Binder variants against a DUF2778 domain-containing protein

The target was a DUF2778 domain-containing protein from Snodgrassella.

Target sequence: MTWTYSQRTGELKHNGRIITIGYAGRGLGYNKPEMEHLANIGPLPKGKYTIIELIESHRTTGKYSLRLLPASNNKMYGRSGFLIHGDNSKRNGTASHGCIILDLIYRKQMWKSNDRQIEVIE

Starting binder sequence: DMDNFLDDAIDVFDKIAIEVGKRFPKSKDFPELLELMSKNYTKMEKLVDEGNDEGVLKTLKEFTKEFFRIVRKIKQ

Folding the sequences together gives this model.
Amino acid sequence: MTWTYSQRTGELKHNGRIITIGYAGRGLGYNKPEMEHLANIGPLPKGKYTIIELIESHRTTGKYSLRLLPASNNKMYGRSGFLIHGDNSKRNGTASHGCIILDLIYRKQMWKSNDRQIEVIE
Amino acid sequence: DMDNFLDDAIDVFDKIAIEVGKRFPKSKDFPELLELMSKNYTKMEKLVDEGNDEGVLKTLKEFTKEFFRIVRKIKQ
Repeated sequence: MTWTYSQRTGELKHNGRIITIGYAGRGLGYNKPEMEHLANIGPLPKGKYTIIELIESHRTTGKYSLRLLPASNNKMYGRSGFLIHGDNSKRNGTASHGCIILDLIYRKQMWKSNDRQIEVIE
Repeated sequence: DMDNFLDDAIDVFDKIAIEVGKRFPKSKDFPELLELMSKNYTKMEKLVDEGNDEGVLKTLKEFTKEFFRIVRKIKQ
């Protein structure tokens, strides 16, 4: 595993090195691991994911979204459809319905690295 | 655009819930509010994806009534 993302801090690391800070979840669920079970509120659940697709244009998330496939043993609480995508124009922490929000340069860095494994941790 | 309308509406409810949580941090009814929000946000997002604008508006009206009913219960 070469990428890690922390639910609580938003830290994205690559090979142990902090690359940037994003966020996941909205409102009361913004960066709250304890709310990962609440669809559309808490961050995406802890566990391993594979980056399986670059979506160059997405109707609601805009350009350059990365599709995440959870490992079969992740506890997902019935939640699905997770992406890594960009912020909204407000840039006030409201773009995530559980997906990881990262700036474009870092989404490009992730995809171009060919390191397709990301683990979401507390 | 229904996507943007729903997103703006959810922002309002999120802000209210944050303030309620700050004022009443020990309320036993607060988890009920969170579950209601999760369920209805999910339902309305699905209805938007299906192009069912009437369903979104109906769900939003019903959700609003129940949201404030629980908020009033929390504030007691």

Nothing here was measured; every structure and outcome is a computed prediction.

The starting binder was the first template, meaning the best design so far, on which each mutant was built and against which it was judged. S38F changed a helix 2 serine that lay against target L38 and hydrogen-bonded to the backbone of target A39. It was predicted to impair binding severely. No reliable complex emerged, perhaps because the ring needed too much room and could not replace the hydrogen bond.

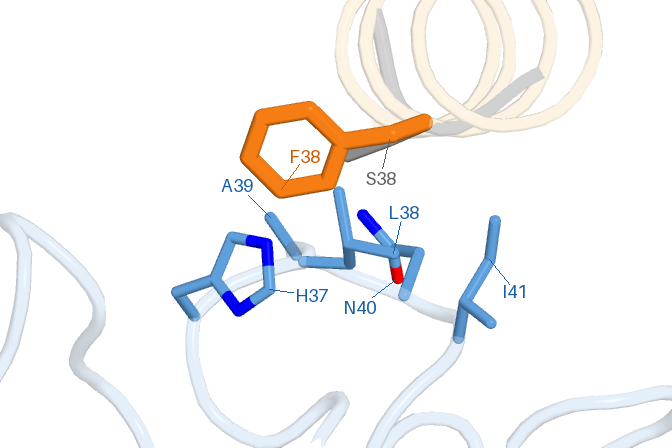
S38F is overlaid on the template's pose near target L38, A39 and N40, with the old side chain gray, the new one orange and target residues blue. Each close-up shows one of several predicted models, with close polar atoms joined by dashes; the description keeps to bonds found in a majority of the models.

D11Q/A17I altered helix 1, where D11 formed salt bridges with target R26 and K90, and A17 grazed target L28. Predicted binding stayed about the same. Q11 met target T94 and I17 reached target L28. Binder D7 and D14 lost their salt bridges to target R26, but binder Y41 and E45 engaged that arginine, so gains may have offset losses.

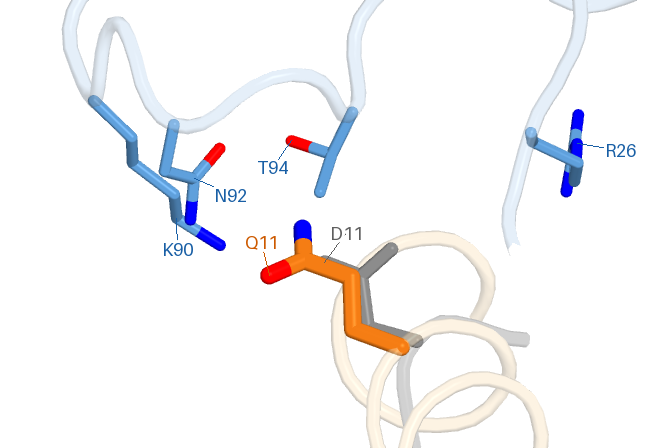
D11Q is shown with target R26, K90 and T94.

In I10Q/T42S, the helix 1 isoleucine had rested against target R26 and the helix 2 threonine had hydrogen-bonded to target N40. The pair was computed to be neutral. Both contacts survived, suggesting that the replacements could do the same jobs. New hydrogen bonds from Q10 to target R26 and from binder E45 to target N40 brought no evident benefit.

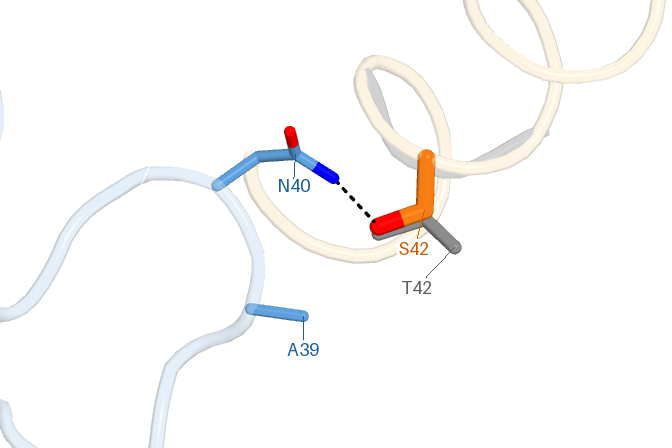
T42S is shown beside target A39 and N40.

I18M replaced a helix 1 side chain that touched target G27 and L28. It had little effect on predicted binding. Methionine reached the same residues, apparently an even trade of one nonpolar group for another.

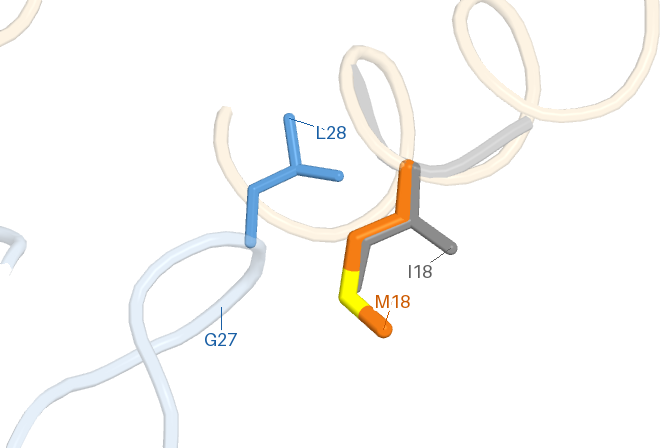
I18M is shown with target G27 and L28.

I18E put a charge in place of the same isoleucine, next to target G27 and L28. This too was computed to be neutral. Glutamate kept only the L28 contact, and the position may be exposed enough for a carboxylate to remain in water.

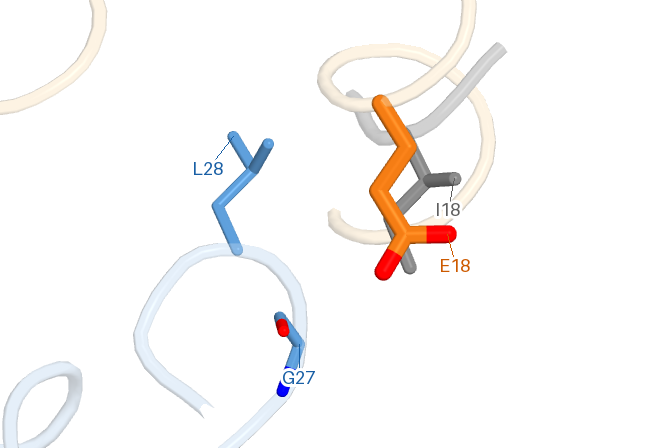
I18E is shown with target G27 and L28.

M37V/S38I changed neighbors on helix 2: M37 brushed target I41, while S38 contacted target L38 and A39. The mutant was computed to be highly unfavorable and could not be placed on the target with confidence. Crowding and a lost hydrogen bond at position 38 would fit the S38F result, although neither change was tested alone.

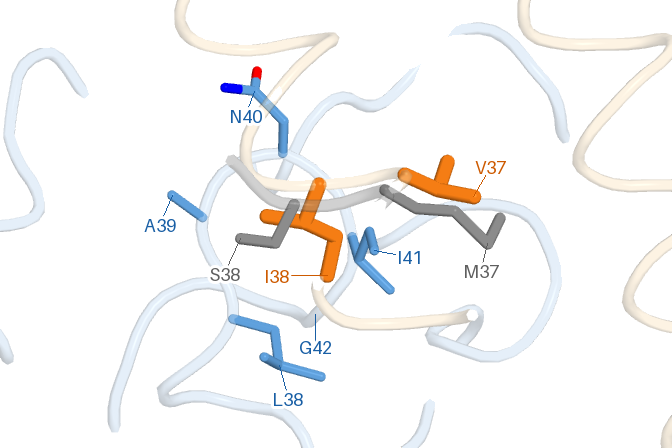
M37V/S38I is overlaid on the template's pose near target L38, A39 and I41.

T42S alone removed a methyl group from the threonine that hydrogen-bonded to target N40. Predicted binding was essentially unchanged. Serine preserved the bond, which suggested that the hydroxyl was the useful part.

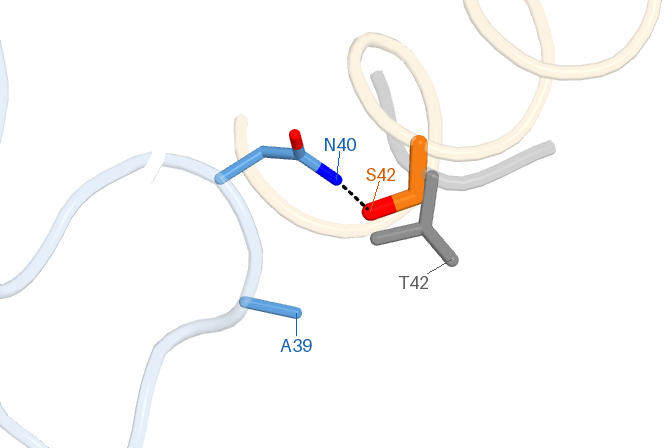
T42S is shown with target A39 and N40.

D3E lengthened an aspartate near the start of helix 1 that formed a salt bridge with target R59. The computed effect was negligible. Glutamate only skimmed target R59 and T60, so that bridge probably contributed little.

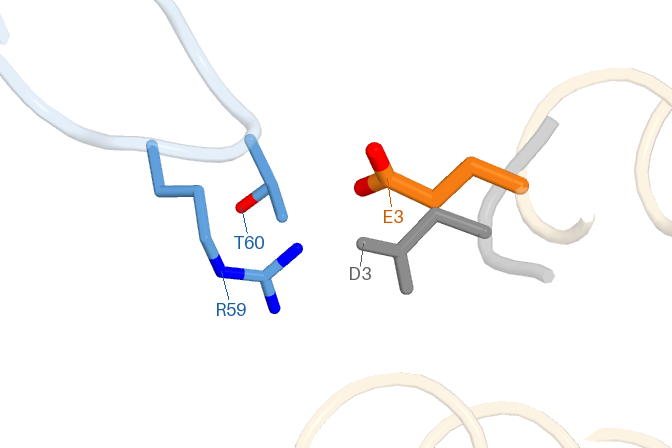
D3E is shown beside target R59 and T60.

D14G removed a helix 1 side chain that paired with the charge of target R26 and lay against target G27. It was predicted to diminish binding sharply. No dependable binding mode remained, plausibly because the salt bridge was gone; glycine also tends to destabilize helices.

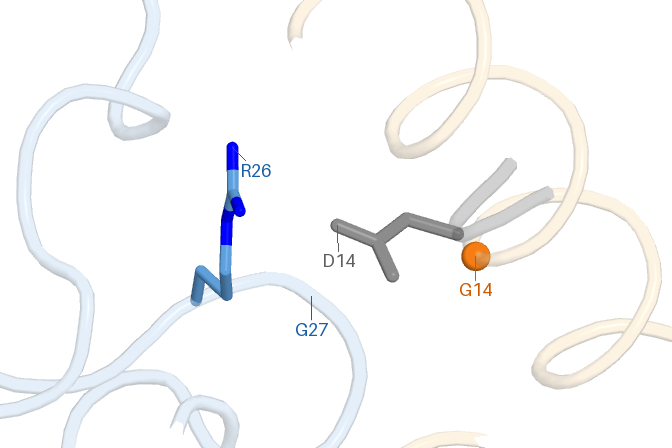
D14G is shown with target R26 and G27.

T42K exchanged the helix 2 hydrogen-bond partner of target N40 for a long, positive side chain. The change was computed to be strongly unfavorable, leaving the binder's placement uncertain. Since serine was tolerated, this site seemed to suit a small hydroxyl-bearing residue.

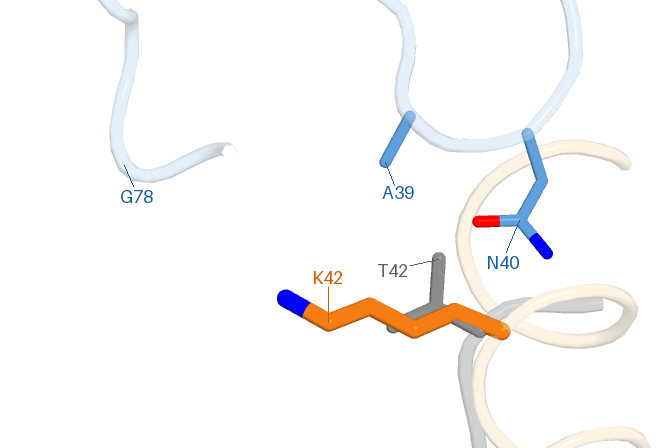
T42K is shown near target A39, N40 and G78.

D14Y placed an aromatic ring where aspartate had contacted target R26 and G27. This mutant was predicted to impair binding greatly, and it gave no trustworthy complex. Like glycine, tyrosine lacks the negative charge, and its bulk may have been a further obstacle.

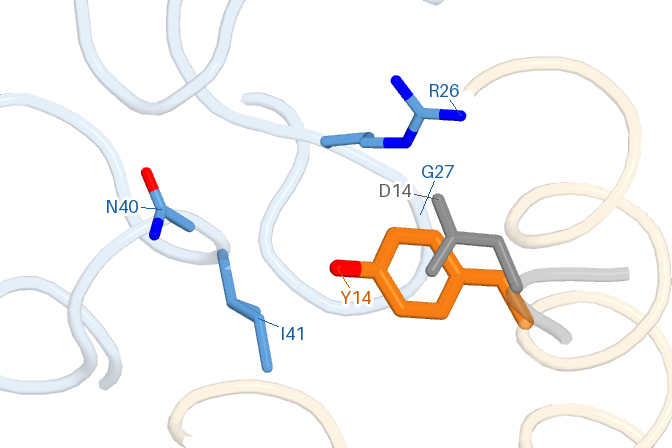
D14Y is shown among target R26, G27, N40 and I41.

F30W enlarged a helix 2 ring that rested on target L28. It was predicted to improve binding and replaced the starting binder as the template. Tryptophan kept that contact, while binder A17 settled against target L28 and binder L34 against target M35. The broader ring probably encouraged closer packing across this nonpolar patch.

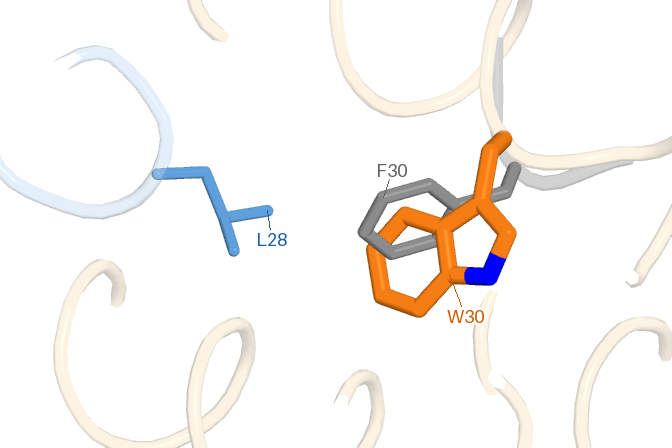
F30W is shown beside target L28.

D3Y replaced the helix 1 aspartate that bridged to target R59. The change was computed to be favorable and was carried forward. Tyrosine lay against target T60, where its ring may have covered surface that neither aspartate nor glutamate used well.

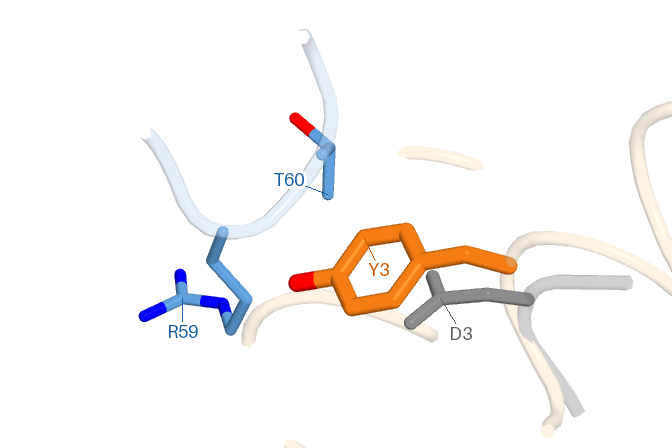
D3Y is shown with target R59 and T60.

S38T added a methyl group to the helix 2 serine, which in this template touched target L38 and I41 and bonded to the A39 backbone. It was predicted to diminish binding drastically, and no convincing complex was found. Because threonine retains a hydroxyl, lack of space was the simplest explanation common to all the replacements here.

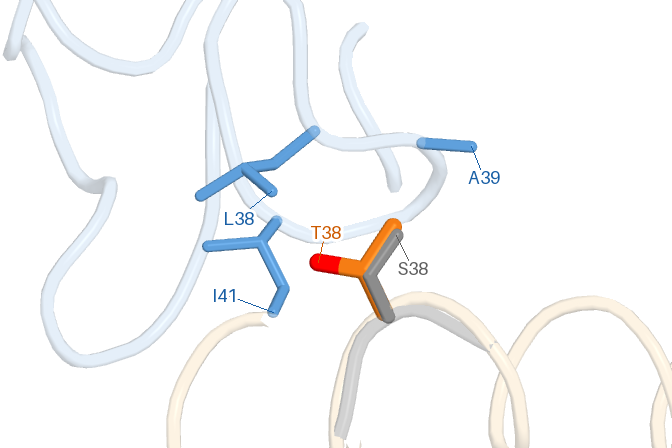
S38T is overlaid on the template's pose near target L38, A39 and I41.

D14E extended the helix 1 acid that contacted target R26 and G27 by one methylene. The result was computed to be very unfavorable, with no well-defined bound arrangement. Charge alone was evidently insufficient; together with the glycine and tyrosine mutants, this pointed to a need for aspartate's particular reach.

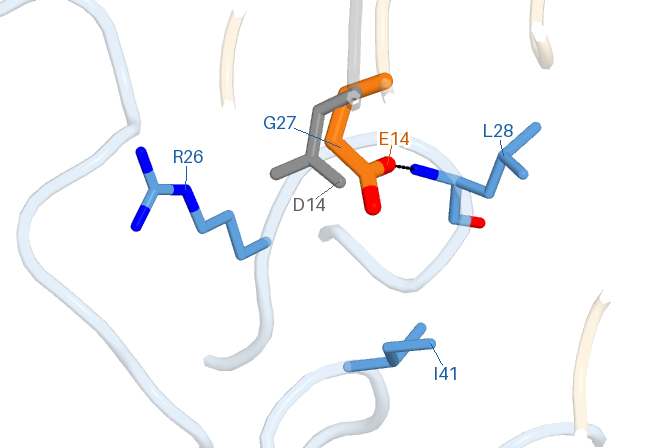
D14E is shown among target R26, G27, L28 and I41.

G21Y introduced a ring at a helix 1 glycine that had no consistent contact with the target. It was predicted to boost binding and joined the template. Tyrosine reached target L28, and binder E35 gained contact with target L38. Fuller burial of target L28 was a likely reason, though replacing glycine may also have steadied the helix.

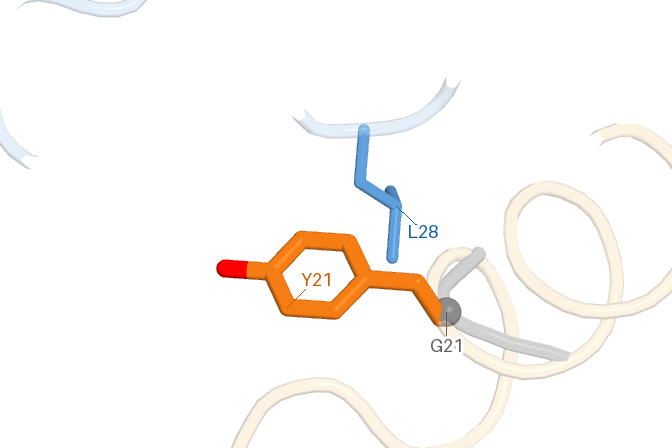
G21Y is shown beside target L28.

Y41L replaced a helix 2 tyrosine lying across target N40 and I41. The mutant was predicted to impair binding, so the tyrosine stayed. Leucine touched N40 but missed I41, and a hydrogen bond that binder Y3 made to target R59 in this template disappeared. The smaller side chain probably covered the target loop less well.

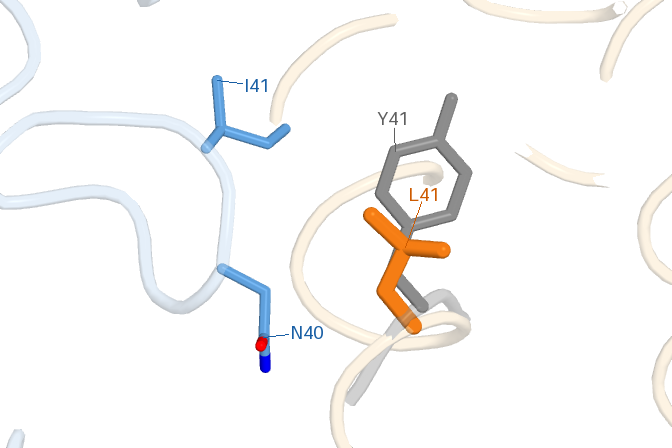
Y41L is shown with target N40 and I41.

D7E/E45L involved both helices. In the template, D7 on helix 1 hydrogen-bonded to target H97, while E45 on helix 2 lay against that histidine and hydrogen-bonded to it and to target N40. The pair was predicted to improve binding and was kept. E7 retained the hydrogen bond, packed against H97 and formed a salt bridge with target R26, while L45 made nonpolar contact with N40 and H97. Binder Y3 lost its bond to target R59, and binder Y41 its contact with target N40. The longer acid's reach, the leucine's packing or both may have helped, as the changes were not separated.

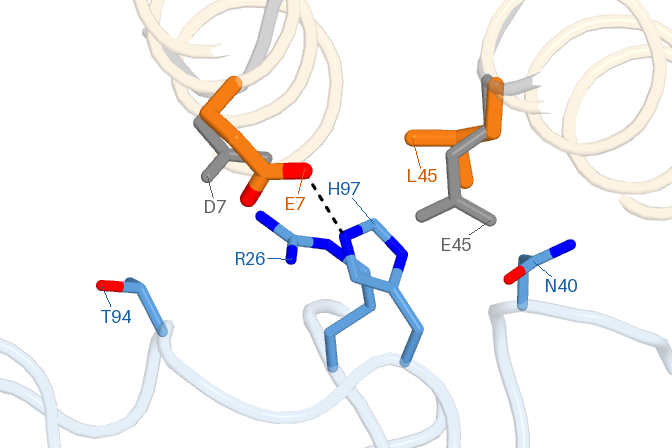
D7E/E45L is shown with target R26, N40, T94 and H97.

That mutant was the best design overall. It carried D3Y/D7E/G21Y/F30W/E45L, gave a confidently modelled interface and was predicted to bind far better than the starting binder.

Final binder sequence: DMYNFLEDAIDVFDKIAIEVYKRFPKSKDWPELLELMSKNYTKMLKLVDEGNDEGVLKTLKEFTKEFFRIVRKIKQ

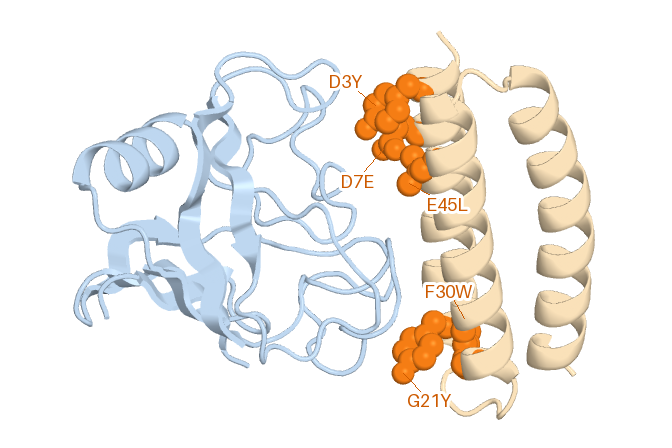
The whole final complex is shown with the target pale blue, the binder pale orange and side chains that differ from the start as orange spheres.

Overall, the predictions favored a binder that met the target's loops with acids at the basic residues and large nonpolar groups around target L28. Binder E7, D11 and D14 surrounded target R26, binder D8 and D11 paired with target K90, and binder D49 paired with target R59, although D8 and D49 were never varied. Aromatic side chains were preferred at binder positions 21 and 30 against target L28, at position 3 against target T60 and at position 41 against target I41. Near target H97, binder E7 and L45 were favored as a pair.

The strictest predicted requirements fell on small polar binder residues: aspartate at 14, serine at 38, and threonine or serine at 42. Positions 10, 11, 17 and 18 were more forgiving, though only 18 was varied alone. The predictions argued against lysine at 42, leucine at 41 and every replacement tried at 14 and 38, including changes as conservative as D14E and S38T.